Designing a minibinder for an LprI family protein

A phenylalanine is the lone aromatic residue of this site, set in a largely helical surface among small side chains, leucines and scattered charges. It belongs to our target, a lysozyme inhibitor LprI family protein from Paucibacter sp. TC2R-5, or possibly one domain of it. Every structure and every effect on binding here is computed, not measured.

The target sequence: MKSLLAFGVALQISSAYAQGVEPMPCMDAANTIEKNLCLGREVEALDKVISAQVSRIAAVLRGRDADEPVVRLAPAFASSQAKWQQFRDAECSFRSLSFGSGTGATAEFAFCKMEHGRLRLSHLQGFRYQ

The starting binder, of 91 residues: SDDDSPEGHIRANQIFLQLWQVNFRLNALIKKYPPSSPEYQKRLKELKEEVEKLLEEAKKHFSPGHPIYRFAERFAQDFAAYVKKNEEEHQ

A model of the two together, with the target as the first chain:
Amino acid sequence: MKSLLAFGVALQISSAYAQGVEPMPCMDAANTIEKNLCLGREVEALDKVISAQVSRIAAVLRGRDADEPVVRLAPAFASSQAKWQQFRDAECSFRSLSFGSGTGATAEFAFCKMEHGRLRLSHLQGFRYQ
Amino acid sequence: SDDDSPEGHIRANQIFLQLWQVNFRLNALIKKYPPSSPEYQKRLKELKEEVEKLLEEAKKHFSPGHPIYRFAERFAQDFAAYVKKNEEEHQ
């Protein structure tokens, strides 16, 4: 009974994870440059969504800082976001260059940036502010 | 060479990120100009020159076996072929 239930749940989770995994966009492009252009647009689209959420949070924090000026939450948040962007770029360029061959490095970079970007967006959307 | 130094890793990351940014700049050109226009062709060649400068930077500081040297070389080859194909299709 435990084994069947564990198997059933594991299979459902595996199927859900497989369906929930973002398709690898752009991999059917006609050449490397067109693939890179397509990946660039995917990263840009996600980064625009992240920027919009960052702007919403920053606006709320500016209002709270106006009420309690000594706290300065909006500048602290801007600094946190800037350092996250620097971290993502450094981590993803390192991961891509560590491949060694170079043929998939641009795709690996783009997927790495989108993976980190989706996680960051989830964290930004999950914050409760009043 | 800078192959394994901390300064080398920073430089390799910087070259990589600058090559990546060429993709955004090319996407912007495609939105702004028709591919057959003289303006597009001129700016596409200017981007190719920037890619070639980044390849020369990689060659200056890294051995041929280094990942950034190979990546920049492949990128420049693919980009040059892309530019040539565009010229052939629009002449």

The binder meets the target with its first and third helices. From the first, Trp20 lies over target Gly40, Val43, Thr106, Phe109 and Ala110. From the third, Asp78, Phe79 and Tyr82 gather around target Ile33. Each trial mutates the working design, the best binder so far, and is judged against it.

What is your estimate for F16H with L17D: stronger, weaker or unchanged binding? Weaker, by this prediction. In the first helix, Phe16 and Leu17 both rest against target Phe109. His16 keeps that contact and hydrogen bonds to target Ser93 and Ser96, but Asp17 loses hold of both Phe109 and Asp89. Placing a carboxylate near another is a plausible cost, though this trial cannot separate the mutations.

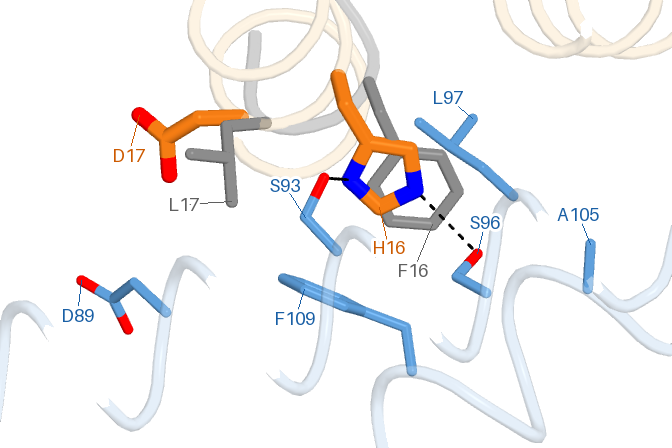
F16H and L17D near target Asp89, Ser93, Ser96 and Phe109, with old side chains gray, new ones orange and target residues blue. In every panel, a dashed line is a polar contact in that particular model; the text counts only contacts that most of the models share.

Does P67N with I68T make the binder bind better? No, it is predicted to bind worse. Both original residues, in the third helix, lean on target Leu97. Asn67 hydrogen bonds to its backbone instead, Thr68 hardly reaches it, and binder Arg70 gains a hydrogen bond to target Ser101. These polar contacts apparently do not repay the lost nonpolar cover.

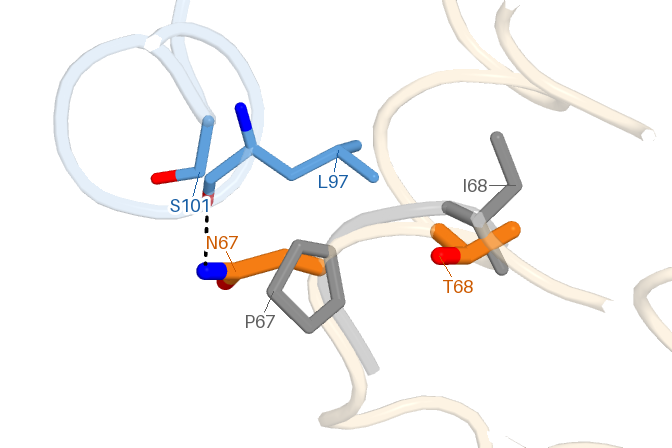
P67N and I68T beside target Leu97 and Ser101.

If we introduce N27W, does binding go down? Yes, predicted binding drops sharply. Asn27, in the first helix, fits against target Leu37 and Arg41, hydrogen bonding to the former's backbone and to the arginine. With tryptophan, no reliable bound arrangement emerges, so its contacts are unknown. The large ring probably cannot fit or bond as the small amide does.

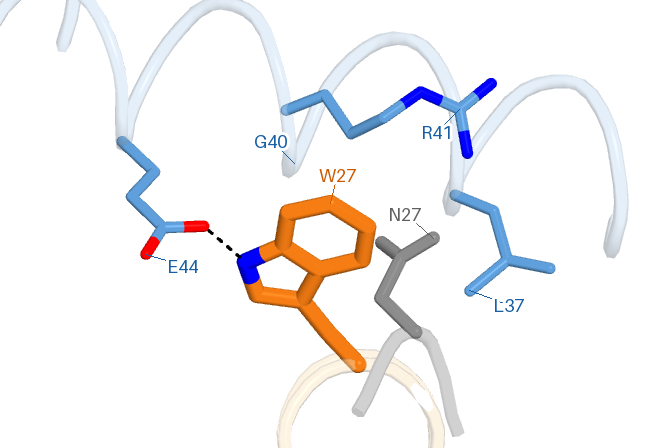
N27W among target Leu37, Gly40, Arg41 and Glu44.

Would N13S be expected to raise or lower binding? Neither; it would likely stay about the same. Asn13, in the first helix, hydrogen bonds to target Ser93, and the shorter serine does likewise. Either small polar group seems to serve, and the starting binder remains the working design.

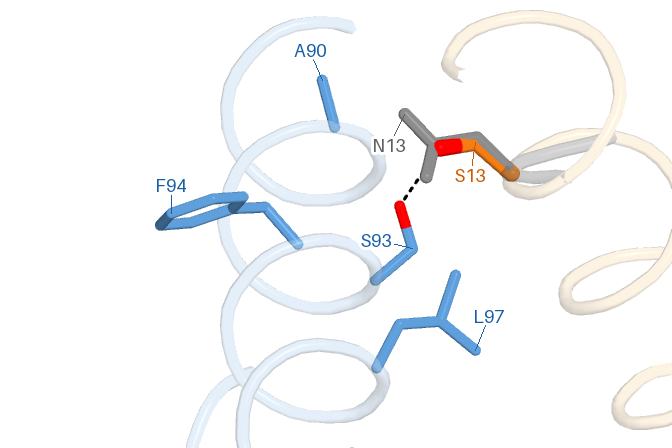
N13S near target Ala90, Ser93 and Leu97.

Does F71H compromise binding? No, it strengthens it in the model. Phe71, in the third helix, touches target Ala105, and so does His71, so the contacts do not explain the gain. A smaller, more polar ring may suit a spot bordering the target's loop of serine, glycine and threonine. F71H joins the working design.

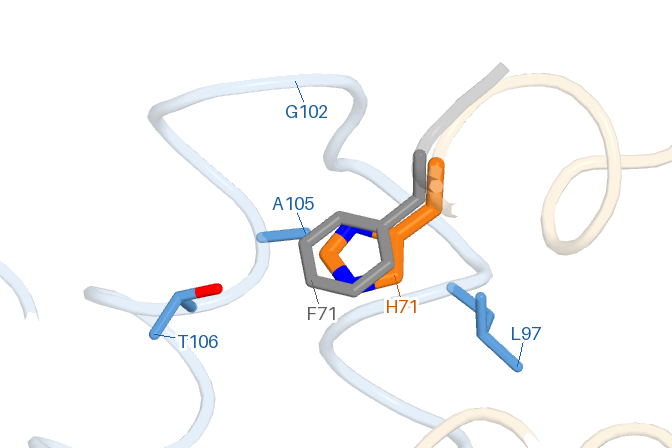
F71H near target Leu97, Gly102, Ala105 and Thr106.

Does L17D alone strengthen, weaken or preserve binding? It weakens it greatly, by this estimate. Asp17 again gives up the leucine's contacts with target Asp89 and Phe109, and binder Asn27 and His71 lose packing farther away. Now the substitution is isolated: aspartate likely fails because it offers the aromatic ring little nonpolar surface and brings like charges together.

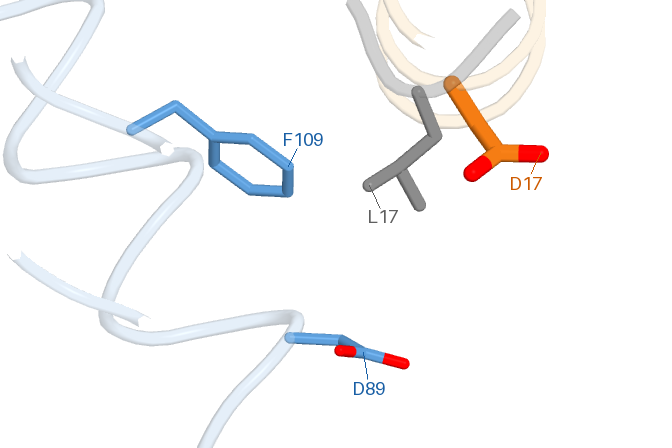
L17D facing target Asp89 and Phe109.

Do I68P and D78E improve binding? No, the computed binding is far worse. Glu78 keeps the aspartate's contacts with target Thr32 and Ile33, but Pro68 scarcely meets target Leu97. Binder Pro67 also leaves Leu97, and Phe16 leaves target Ser93. A second consecutive proline may distort the third helix, although the glutamate cannot be cleared.

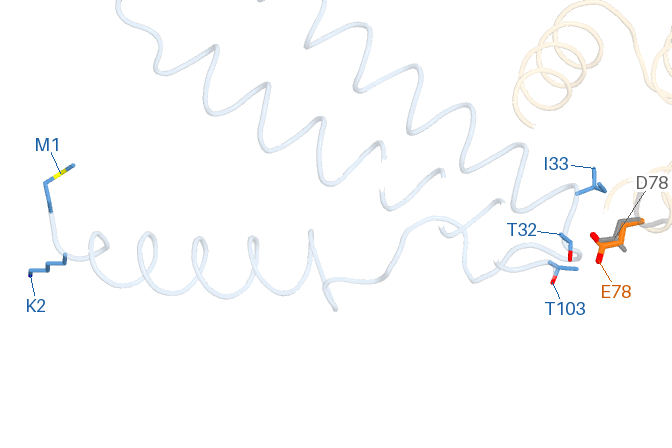
D78E near target Thr32, Ile33 and Thr103.

With N23I and I30K in the first helix, does binding fall? No, it is predicted to rise. Ile23 keeps the asparagine's contact with target Asn36 and adds Leu37. Lys30 settles against that same leucine, which Ile30 only grazed, and forms a salt bridge with target Glu34. Meanwhile binder His71 shifts from target Ala105 toward Leu97, Ser101 and Gly102. Better cover of Leu37 is a reasonable explanation, and both mutations are carried forward.

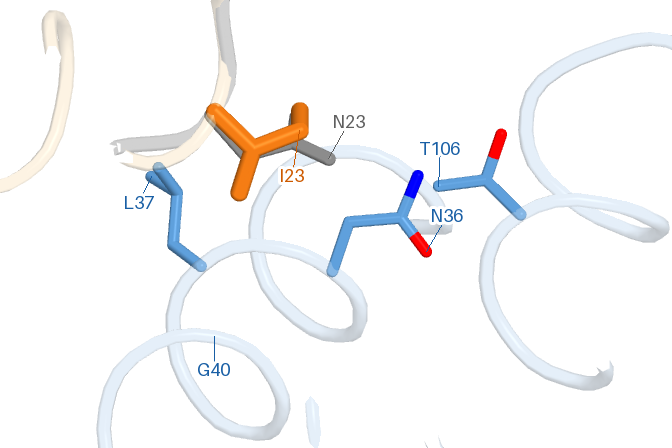
N23I near target Asn36, Leu37 and Gly40.

Should we expect F16L with N27R to raise or lower binding? Lower it, most likely. Leu16 covers much the same target patch as phenylalanine, including Leu97 and Phe109. Arg27 gains a salt bridge with target Glu44 but forfeits the asparagine's hydrogen bonds to Leu37 and Arg41, and binder Lys30 loses its salt bridge. Those hydrogen bonds may matter more than the new charge pair, though either mutation could contribute.

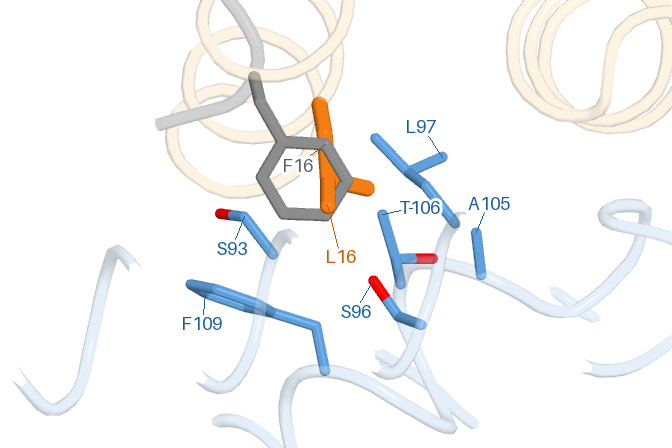
F16L against target Ser93, Leu97, Ala105 and Phe109.

Does R74Q harm binding? No, predicted binding is essentially intact. In the third helix, glutamine lies along target Ser101 and Gly102 just as arginine does, so this loop seems not to need a positive charge. Binder Phe75 picks up target Thr106 while the Lys30 salt bridge lapses. The working design stays as it is, as with any tie.

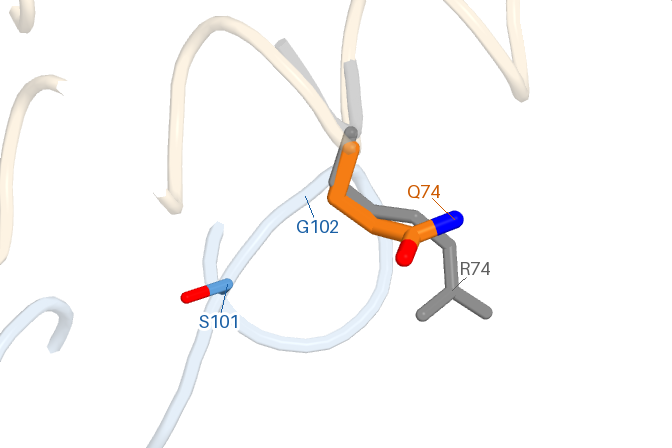
R74Q beside target Ser101 and Gly102.

What would you estimate for I23V with R74N? Binding is roughly preserved, by this prediction. Val23 still reaches target Asn36 and Leu37, suggesting that a smaller branched side chain suffices. Asn74 retains only target Gly102, and binder His71 moves back to target Ala105, with no evident net cost.

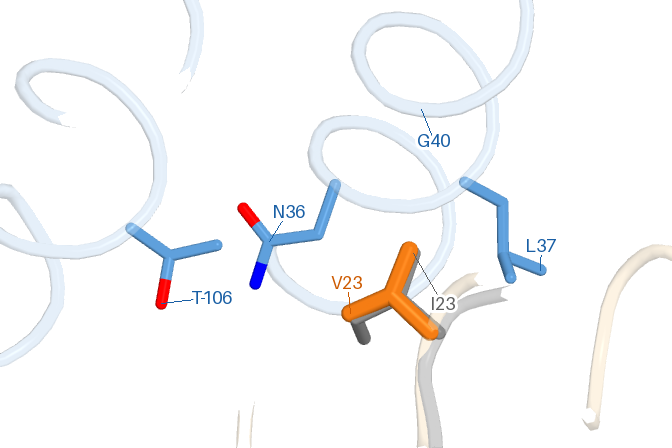
I23V near target Asn36 and Leu37.

Does K30I with R74L bind better? No, the modelled binding stays about the same. Ile30 touches target Leu37 without the salt bridge to Glu34, Leu74 touches target Gly102, and binder Lys31 comes near the like charge of target Lys48. Undoing I30K so cheaply hints that N23I supplied the earlier gain, but the accompanying R74L leaves that unproven.

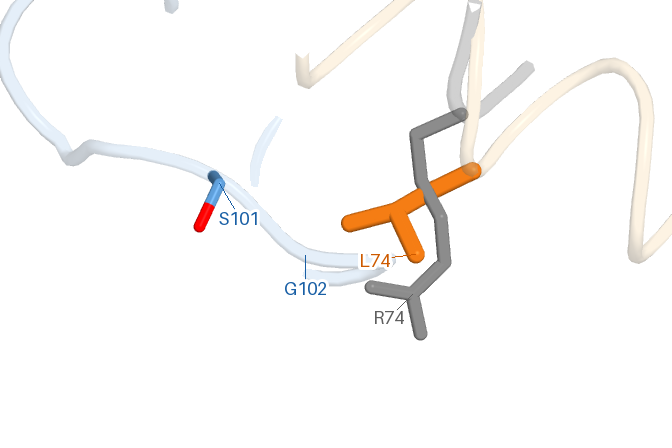
R74L beside target Ser101 and Gly102.

If we make L17M and I23M, does binding go down? Yes, it drops in the prediction. Met17 still meets target Asp89 and Phe109, and Met23 still meets Asn36 and Leu37, so the contacts leave the loss unexplained. Flexible methionine may fit less snugly than a branched side chain at one or both positions.

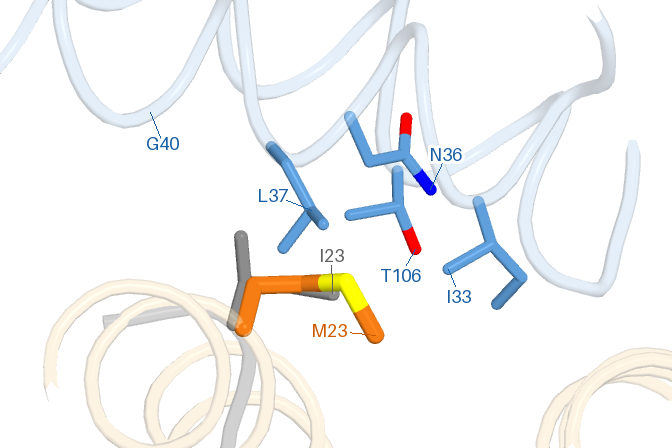
I23M near target Ile33, Asn36 and Leu37.

Would K30R with D78N be expected to raise or lower binding? Neither, most likely. Arg30 reproduces the lysine's salt bridge to target Glu34 and its contact with Leu37. Asp78, which in this working design hydrogen bonds to target Thr103, gives way to an asparagine resting on target Ile33. Those bonds and the negative charge appear dispensable.

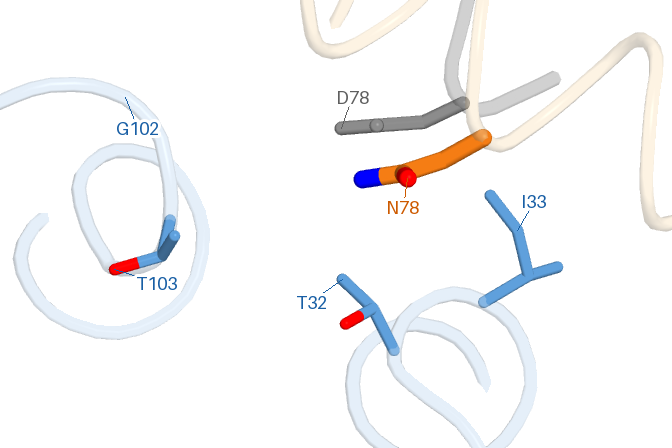
D78N near target Thr32, Ile33 and Thr103.

Do N13K and F24L compromise binding? They do not; they are predicted to strengthen it. Lys13 trades the hydrogen bond to target Ser93 for contact with Ala90. Leu24, also in the first helix, keeps the phenylalanine's place over target Gly40 and adds Glu44, while binder His71 returns to target Ala105. Leucine may nest better against the glycine, and lysine may favor the neighborhood of target Asp89, though no salt bridge appears. Neither can take sole credit, and both enter the working design.

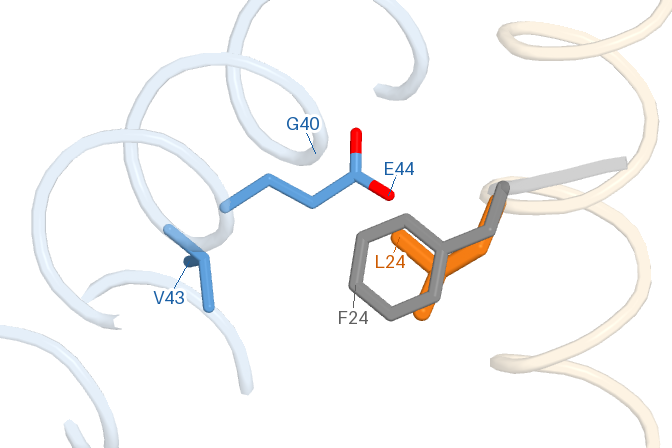
F24L near target Gly40, Val43 and Glu44.

Will K30R with R70S strengthen, weaken or preserve binding? Preserve it, by this estimate. Lys30 now touches only target Leu37; arginine restores the bridge to Glu34 but also approaches the positive target Arg41. Ser70 loses the contact that Arg70 makes with target Ser101. These changes may offset one another, or each may matter little.

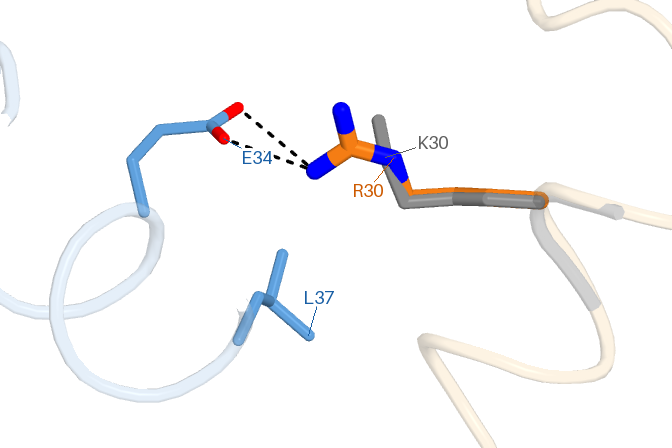
K30R beside target Glu34 and Leu37.

Does F16N with L26F give better binding? No, predicted binding is about level. Asn16 abandons the broad packing on target Ser96, Leu97, Ala105 and Phe109 and simply hydrogen bonds to Ser93. Farther along the first helix, Phe26 keeps the leucine's contact with target Leu37 and adds Ile33. That gain may offset a loss, or Phe16 may matter less than its contacts suggest.

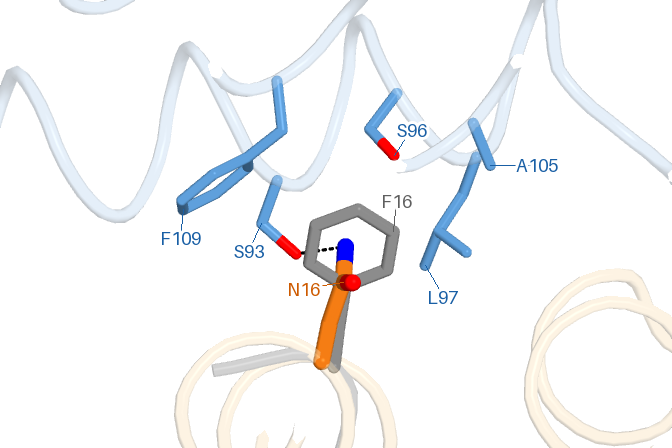
F16N near target Ser93, Ser96, Leu97 and Phe109.

If we introduce I23K and K85E, does binding fall? Yes, steeply, according to the prediction. Ile23 sits against target Asn36 and Leu37, whereas Lys85, in the third helix, has no lasting target contact. The variant finds no dependable placement on the target. Burying a charge at position 23 is the likelier cause, though the mutations are not separated.

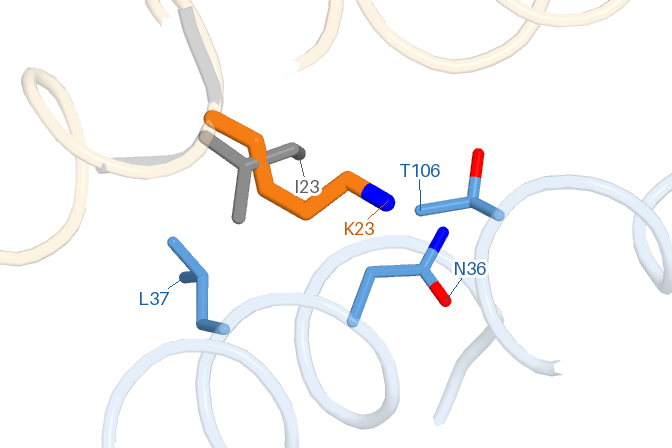
I23K, laid onto the earlier design's pose, near target Asn36, Leu37 and Thr106.

The best design overall carries F71H, N23I, I30K, N13K and F24L. It is predicted to bind far better than the starting binder, with a confidently modelled interface.

Its sequence: SDDDSPEGHIRAKQIFLQLWQVILRLNALKKKYPPSSPEYQKRLKELKEEVEKLLEEAKKHFSPGHPIYRHAERFAQDFAAYVKKNEEEHQ

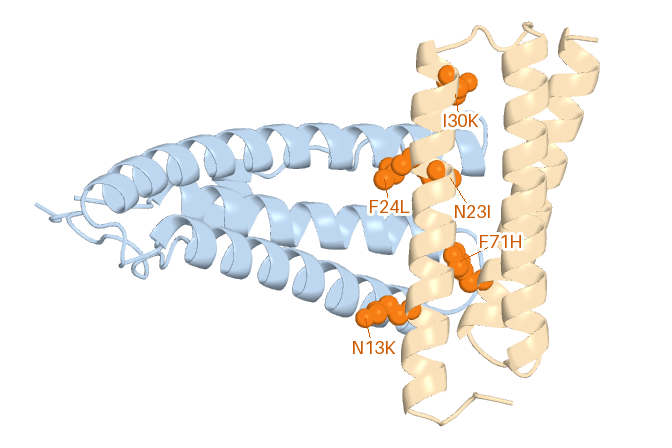
The final complex, target pale blue and binder pale orange, with side chains that differ from the start as orange spheres.

So what does this target want? The predictions favor a nonpolar face on the binder's first helix: Leu17 against target Phe109, isoleucine or valine at 23 against target Leu37, and a compact Asn27 hydrogen bonding to target Leu37 and Arg41. They favor Lys13 and Leu24 as a pair. In the third helix they favor Pro67 and Ile68 over target Leu97, and histidine over phenylalanine at 71. Binder Trp20, Phe79 and Tyr82 hold their contacts from start to finish, but are never varied.

Binder positions 30 and 74 appear tolerant, and Phe16 can be given up when Phe26 is present. The predictions argue most directly against aspartate at 17 and tryptophan at 27. From paired mutations, they also caution against lysine at 23, arginine at 27, proline at 68, methionines at 17 and 23, and polar residues at 67 and 68. Overall, they favor close packing on the target's Leu37, Leu97 and Phe109 over extra hydrogen bonds or salt bridges.